User: The target is a winged helix-turn-helix domain-containing protein from Methanospirillum: MKKAACSTNCVDSAIPAKIPPEVLKPLMTIGGLEGLSNRIMPRNAVLQNVSLFKALSDPFRIKILSMLSVQPLCVCIIRELLEISDTRLSYHLKKLSSMGLIEGSSQGNWIIYELTDLGAKALSLCSEEKKNIRKK

The starting antibody Fv is: VH: QVQLQQSGAELARPGASVKLSCKASGYIPIMPAIQWLKQRPGQGLEWIGAIVPLLDFTKFTQKFKDKATLTADKSSTTAYMQLSSLASEDSAVYYCARTEFLFEALEYWGQGTTLTVSS VL: QAVVTQESALTTSPGETVTLTCRSSTGAVTDINDANWVQEKPDHLFTGLIGGTSNRVPGVPARFSGSLIGDKAALIITGAQTEDEAIYFCALRIKEIRVFGGGTKLTVL

Backbone model:
């Protein structure tokens, strides 16, 4: 038997008593917990965003994107600035490249990496650095 | 396990437009890059382009830049390709494929949609 | 305009090792080209086999492997089976698009 709770958008049955009126009133306007649930990001979208941020959630990978936002670089320069092993660097470069965020090209014995358009979009999610760069 | 279901066969007149769909089902905990391919009879595969909806990003092979438009419904995991100004050379089977990252293995494929353009 | 070239046809026998190759008109194929291999069986049944030059898609039999051999990408089928009779496409990442080869028809007699 859930007559009163369901007839009041089930807010009373699912929410603790003594909720501040400034929360309860707008919540009732959108249809209670069910209305709120229908307005938030769907589960699939949540998981896809988690995957994106996990792929970017590494200080070396963000630093590589930042370096390449300045100019294309050879692997030797990237390695010197990061001060990591060739194996560790290769892993991060492969990851960023497979995501489509950076692009490599061969020039003789050199591999030159540069930021792609997709990489620039991804970096823009993270950064206020454009303001700092302009201060120069 | 991801399954890709494409819309049914299309018959169109020259000059018209058509919108093809590709719906993913199953658990999708990945960053989708939905890719579109064309196969004409007796010819190999052509990569049309890809969409990365989370980043509002599209990329096309130059040939298809003005022919194809890619969109996606983020909440329903359906991607769309609209082909405009149809001509006889647009008659083909069109595939969608889904990857976790833009240039990873083309692991998941739709069944294809046959488009026939005839007068 | 980049052209990716594959053998048009190859014939092998069950138990044999066969190598399919993938060449780019733009130069030597390396890991930056993210070579992909795809199998097409009758009635437009496409299956991804290899990505990133050598990374096998989960569930693909271990007899399929990918590598670089000289200036080309290669798909190696170690101990071919009759069900491996199919068309095999290579795709290379070139200038941020995927460029497909013409496909290799593999016959297993």
């Amino acid at each position: 038997m859930k007559k009163a709770a369901c007839s009041t958008n089930c807010v009373d049955s699912a929410i603790p008593a003594k909720i501040p009126p400034e929360v309860l009133k707008p919540l009732m306007t959108i249809g209670g917990l069910e209305g709120l649930s229908n307005r938030i990001m769907p589960r699939n979208a949540v998981l896809q965003n988690v995957s994106l941020f996990k792929a970017l959630s590494d200080p070396f990978r963000i630093k590589i994107l930042s370096m390449l936002s300045v100019q294309p670089l050879c692997v030797c320069i990237i390695r010197e600035l990061l001060e990591i092993s060739d194996t560790r660097l290769s892993y991060h470069l492969k990851k960023l490249s497979s995501m489509g965020l950076i692009e490599g090209s061969s020039q003789g014995n050199w591999i030159i990496y540069e930021l792609t358009d997709l990489g620039a979009k991804a970096l823009s999610l993270c950064s206020e650095e454009k303001k700092n760069i302009r201060k120069k | 396990q991801v399954q890709l279901q494409q819309s049914g066969a299309e018959l169109a007149r020259p000059g018209a437009s058509v919108k093809l769909s590709c719906k993913a089902s199953g658990y999708i905990p990945i960053m989708p890059a939905i890719q579109w391919l064309k196969q004409r009879p007796g010819q190999g595969l052509e990569w049309i382009g890809a969409i990365v909806p989370l980043l509002d990003f599209t990329k096309f092979t130059q040939k298809f830049k003005d022919k194809a438009t890619l969109t996606a419904d983020k909440s329903s995991t359906t991607a769309y390709m609209q082909l405009s100004s149809l001509a006889s050379e647009d008659s083909a089977v069109y595939y969608c494929a889904r990857t976790e990252f833009l240039f990873e293995a083309l692991e998941y494929w739709g069944q294809g949609t046959t488009l026939t353009v005839s007068s | 305009q980049a052209v990716v070239t594959q053998e048009s046809a190859l014939t092998t026998s069950p138990g044999e090792t066969v190598t399919l190759t993938c060449r780019s008109s733009t130069g030597a194929v390396t890991d930056i080209n993210d070579a992909n291999w795809v199998q097409e069986k009758p009635d437009h049944l496409f299956t991804g086999l290899i990505g990133g030059t050598s990374n096998r898609v989960p569930g693909v039999p271990a007899r399929f492997s990918g590598s670089l051999i000289g200036d080309k990408a290669a798909l190696i089928i170690t101990g071919a089976q009759t069900e491996d009779e199919a068309i095999y496409f290579c795709a290379l990442r070139i200038k941020e698009i995927r460029v497909f080869g013409g496909g290799t028809k593999l016959t297993v007699l």

Where does it sit?

Model: It covers helical target residues around Gln48, Leu52, Ser98 and Leu118, plus the strand from Ile102 to Ser106. Antibody residues carry H: or L: for heavy or light chain, numbered sequentially along each; unprefixed residues are the target's. All structures and binding outcomes here are computed predictions, not observations.

User: What does H:p.Ile30Ser/H:p.Phe103Ser/L:p.Arg93Thr do?

Model: H:Ile30 grazes Gln48 and Ser51, while H:Phe103 rests on Gly100 and pairs its backbone with that of Ser98. L:Arg93, in CDR-L3, hydrogen-bonds to Ser97 and the backbones of Ser97 and Ile102. Predicted affinity is far lower, and no reliable pose emerges. The smaller side chains probably give up packing and hydrogen bonds, though their effects cannot be separated.

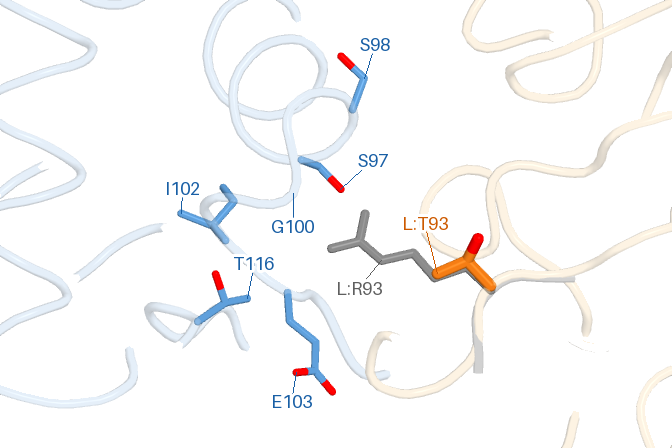
L:p.Arg93Thr is overlaid on the parent pose, with the old side chain gray, the new one orange and target residues, including Ser97 and Ile102, blue. In every panel, a dashed line is a polar contact in that particular model; the text goes by what most predictions agree on, which may be fewer bonds.

User: And H:p.Phe101Met?

Model: H:Phe101, in CDR-H3, packs against Ala55 and Met99. This change is expected to hurt. The variant cannot be placed confidently, but since methionine is also hydrophobic, the patch may prefer a flat, rigid ring.

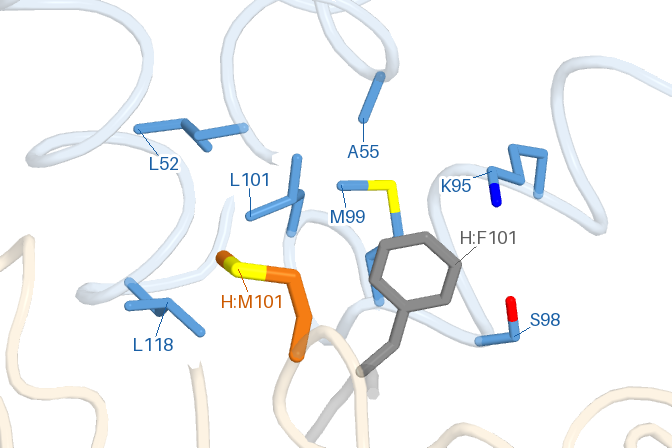
H:p.Phe101Met is shown with Leu52, Ala55 and Met99.

User: What about H:p.Leu55Val/H:p.Phe57Leu/H:p.Phe101Trp?

Model: In CDR-H2, H:Leu55 contacts Leu118, Ala122 and Leu125, and H:Phe57 lies against Asp117, Leu118 and Lys121. H:Phe101 covers Ala55 and Met99. The variant is a much poorer predicted binder, with no dependable pose. Shrinking two side chains could leave gaps, while tryptophan could crowd its patch.

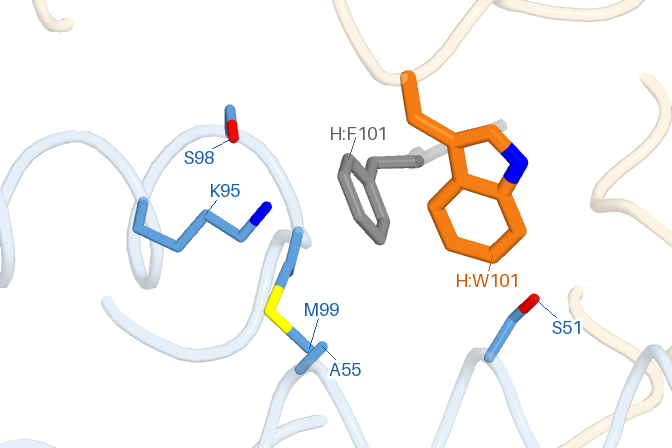
H:p.Phe101Trp is overlaid on the parent pose near Ala55 and Met99.

User: How does L:p.Gly52Glu fare?

Model: L:Gly52, in CDR-L2, only brushes Lys94. The change is predicted to be neutral and is not kept. The glutamate hydrogen-bonds to Ser98 and H:Met31 gains contact with Met99, but H:Glu104 loses its own bond to Ser98, so the effects may cancel.

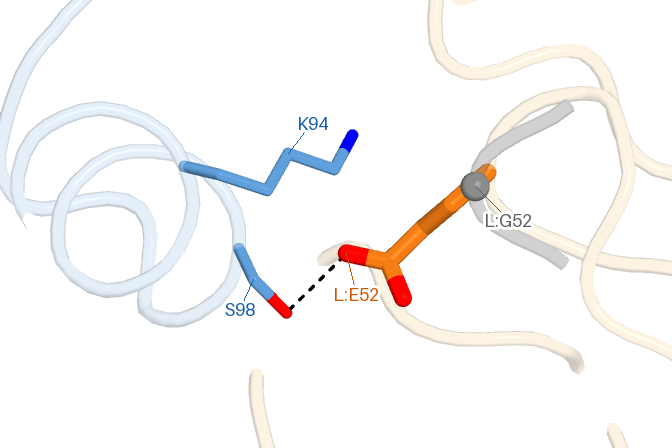
L:p.Gly52Glu is shown with Lys94 and Ser98.

User: What happens with H:p.Tyr27Asp?

Model: H:Tyr27, in CDR-H1, has no persistent target contact. Predicted affinity increases, and this variant becomes the parent sequence. The aspartate makes no lasting contact either, so contacts do not explain the gain. Longer-range attraction to Arg43 is one possibility.

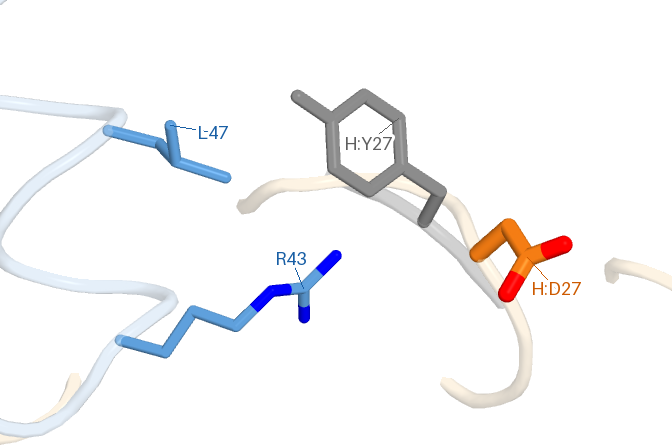
H:p.Tyr27Asp is shown with Arg43 and Leu47.

User: And H:p.Phe57Met?

Model: The H:Phe57 ring lies across Asp117, Leu118 and Lys121. This change alone is predicted to be strongly deleterious. No trustworthy pose results; a flexible chain probably cannot replace the broad aromatic face against this helix.

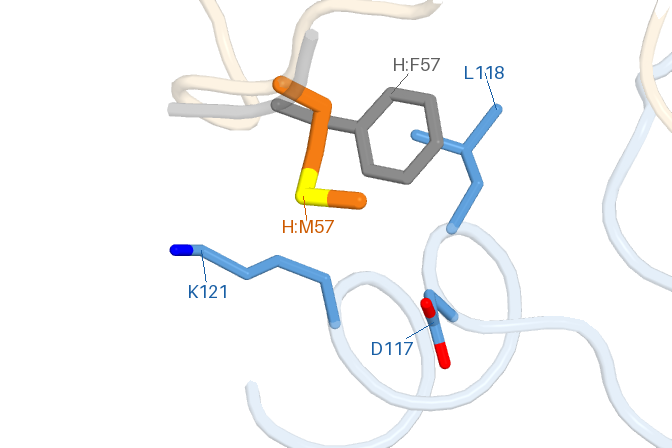
H:p.Phe57Met is shown with Asp117, Leu118 and Lys121.

User: What about H:p.Leu55Trp/H:p.Phe103Tyr/L:p.Gly52Ser?

Model: In the current parent sequence, H:Leu55 touches Leu118, Lys121, Ala122 and Leu125. H:Phe103 meets Ser98 and Gly100, and L:Gly52 skims Lys94. Predicted affinity decreases sharply, leaving the pose uncertain. Tryptophan may be too bulky for the leucine's place, although the other changes could contribute.

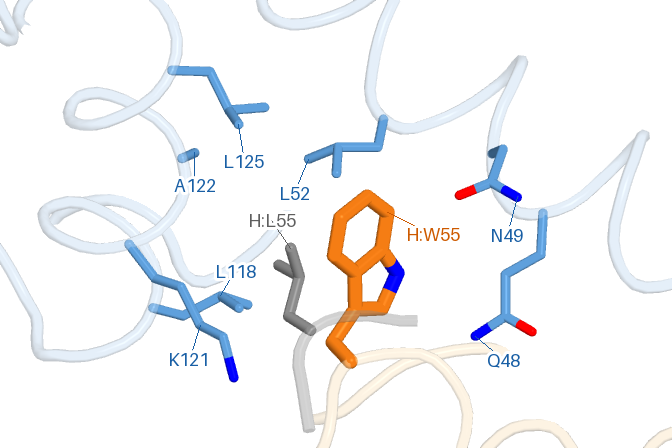
H:p.Leu55Trp is shown with Leu118, Ala122 and Leu125.

User: How about H:p.Pro29Tyr/L:p.Gly52Gln/L:p.Arg93Asn?

Model: H:Pro29 rests on Leu47, L:Gly52 is at the edge of Lys94, and L:Arg93 bonds to Ser97 and Ile102. Together the changes are expected to hurt badly. New contacts cannot be assigned reliably. Asparagine may lack arginine's reach, and losing proline may loosen CDR-H1.

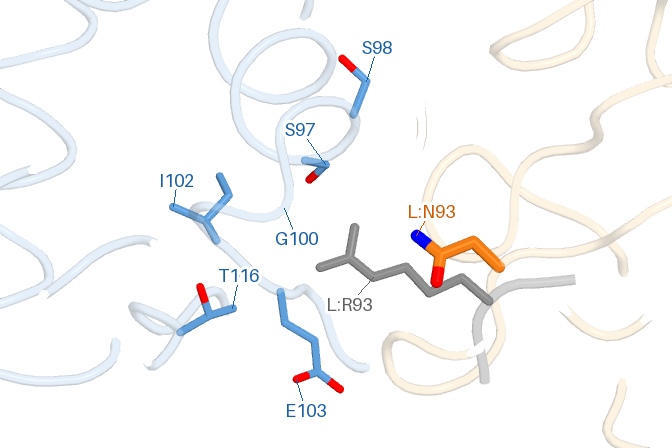
L:p.Arg93Asn is shown with Ser97, Ile102 and Glu103.

User: What does H:p.Pro32Val/H:p.Phe103Ile/L:p.Arg93Ser do?

Model: H:Pro32 just reaches Gln48, while H:Phe103 and L:Arg93 hold the stretch from Ser97 to Ile102. This is a far poorer predicted binder, without a settled pose. Serine is probably too short to bridge Ser97 and Ile102, and branched isoleucine may fit badly against Gly100.

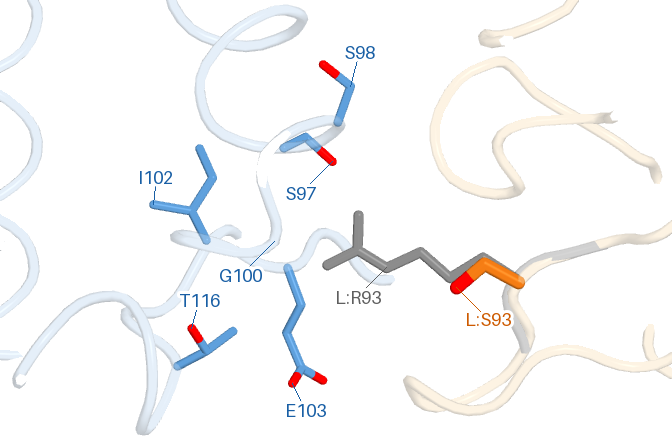
L:p.Arg93Ser is overlaid on the parent pose near Ser97 and Ile102.

User: And H:p.Phe101Leu/H:p.Leu102Phe/L:p.Arg93Ser?

Model: H:Phe101 contacts Leu52, Ala55 and Met99. H:Leu102 touches Leu118 and shares a backbone hydrogen bond with Met99, and L:Arg93 bridges Ser97 and Ile102. Predicted affinity is much lower, and the placement is unresolved. Swapping the CDR-H3 residues preserves hydrophobicity but alters shape, though losing the arginine might be enough by itself.

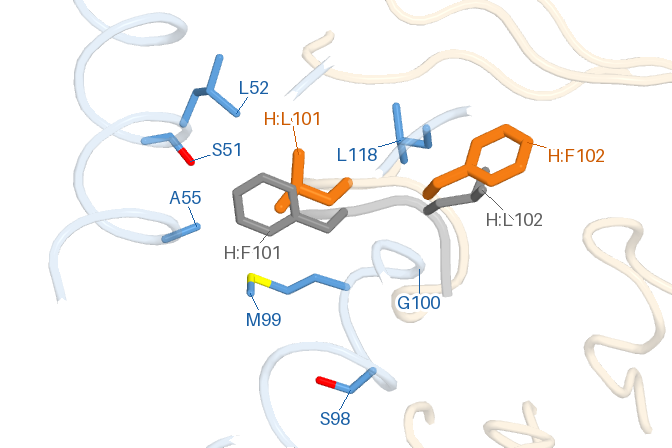
H:p.Phe101Leu/H:p.Leu102Phe is shown with Leu52, Met99 and Leu118.

User: What happens with H:p.Leu54Phe/H:p.Leu102Ile/H:p.Glu104Ser?

Model: H:Leu54 packs against Gln48, Asn49 and Leu52, and H:Leu102 meets Met99 and Leu118. H:Glu104 forms a salt bridge with Lys95 and hydrogen-bonds to Ser98. The combination is predicted to be highly deleterious. H:Phe54 misses Leu52, H:Ile102 keeps Leu118 but loses the Met99 backbone bond, and H:Ser104 merely grazes Ser98. H:Leu55 also loses Lys121. These losses of packing and polar bonding probably add up.

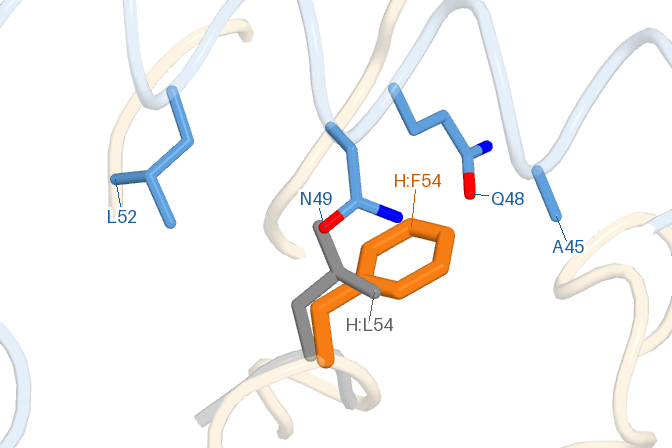
H:p.Leu54Phe is shown with Gln48, Asn49 and Leu52.

User: What about H:p.Pro32Leu/H:p.Phe57Tyr/L:p.Asp34His?

Model: H:Pro32 brushes Gln48, H:Phe57 covers Asp117, Leu118 and Lys121, and L:Asp34, in CDR-L1, hardly reaches Ser97 and Ser98. The variant is a far better predicted binder and becomes the parent sequence. H:Leu32 packs against Gln48 and Leu52, H:Tyr57 keeps the ring's contacts, and L:His34 lies against both serines, hydrogen-bonding to Ser97. Elsewhere, L:Arg93 gains contact with Glu103, while H:Glu104 loses a hydrogen bond to Ser98. Filling loosely packed spots plausibly explains the gain, but no single change can be credited.

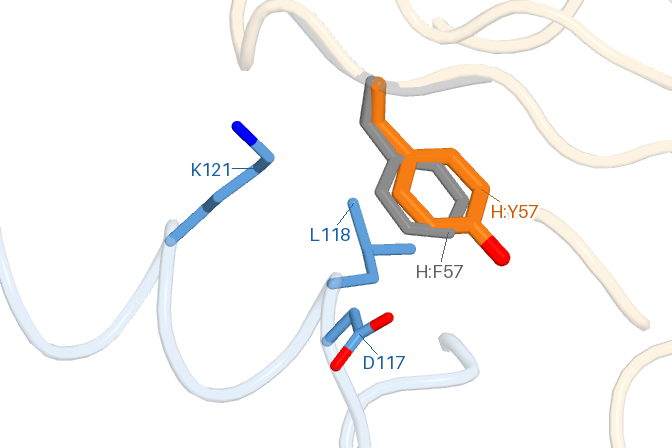
H:p.Phe57Tyr is shown with Asp117, Leu118 and Lys121.

User: How does H:p.Ile30Leu/H:p.Leu55Glu/L:p.Ile32Met fare?

Model: H:Ile30 now contacts Asn44, Leu47 and Gln48. H:Leu55 nestles among Leu52, Leu118, Lys121, Ala122 and Leu125, and L:Ile32 lies on Gly104 and Ser105. Predicted affinity decreases greatly. H:Leu30 only skims Gln48 and Ser51, H:Glu55 retains just Leu118, and L:Met32 shifts to the target's Leu93, Lys94 and Tyr113. H:Asp56 also loses its backbone bond to Lys121. Putting a charge in a hydrophobic patch is a likely contributor.

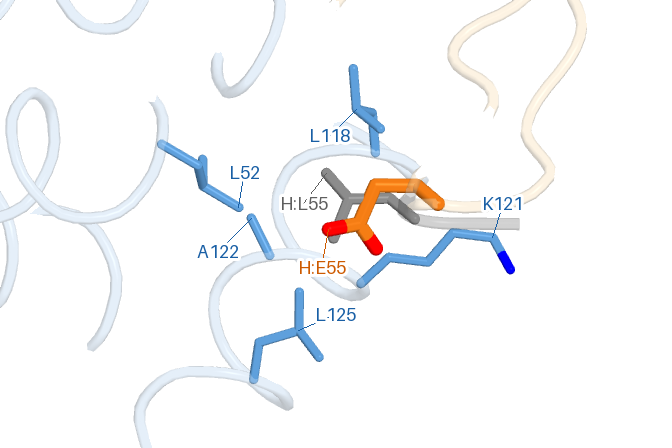
H:p.Leu55Glu is shown with Leu52, Leu118 and Leu125.

User: And L:p.Arg93Tyr?

Model: L:Arg93 hydrogen-bonds to Ser97 and Ile102 and leans on Glu103. The change is expected to hurt severely. Tyrosine keeps the Glu103 contact but makes none of those bonds. This suggests that exposed backbone carbonyls here need arginine's long, positively charged hydrogen-bond donor, and that bulk is no substitute.

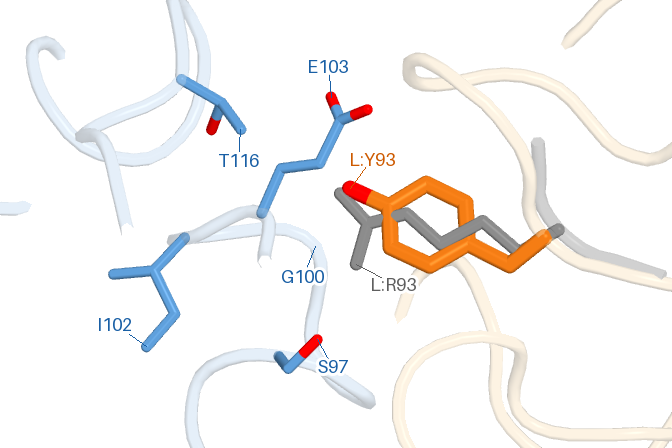
L:p.Arg93Tyr is shown with Ser97, Ile102 and Glu103.

User: Which design is best overall?

Model: The one carrying H:p.Tyr27Asp/H:p.Pro32Leu/H:p.Phe57Tyr/L:p.Asp34His has a confidently modelled interface, and its predicted affinity is far higher than at the start: VH: QVQLQQSGAELARPGASVKLSCKASGDIPIMLAIQWLKQRPGQGLEWIGAIVPLLDYTKFTQKFKDKATLTADKSSTTAYMQLSSLASEDSAVYYCARTEFLFEALEYWGQGTTLTVSS VL: QAVVTQESALTTSPGETVTLTCRSSTGAVTDINHANWVQEKPDHLFTGLIGGTSNRVPGVPARFSGSLIGDKAALIITGAQTEDEAIYFCALRIKEIRVFGGGTKLTVL

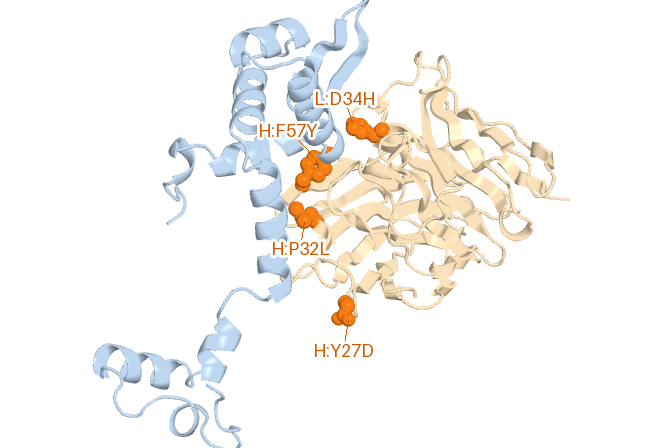
The final complex shows the target in pale blue, the binder in pale orange and the changed side chains as orange spheres.

User: What does this target want from a binder?

Model: The predictions favor hydrophobic packing across the helices, beside hydrogen bonds around Ser97. Single changes give the clearest support: arginine at L:93 for Ser97 and Ile102, an aromatic ring at H:57 against Leu118 and Lys121, and phenylalanine at H:101 against Ala55 and Met99. Aspartate is favored over tyrosine at H:27 despite making no steady contact.

Combined changes suggest, less firmly, leucines at H:32, H:54, H:55 and H:102 around Leu52 and Leu118, with phenylalanine at H:103 and histidine at L:34 beside Ser98. The predictions argue against methionine in place of the H:57 or H:101 rings, a charged or differently sized residue at H:55, and giving up the hydrogen bonds of L:Arg93.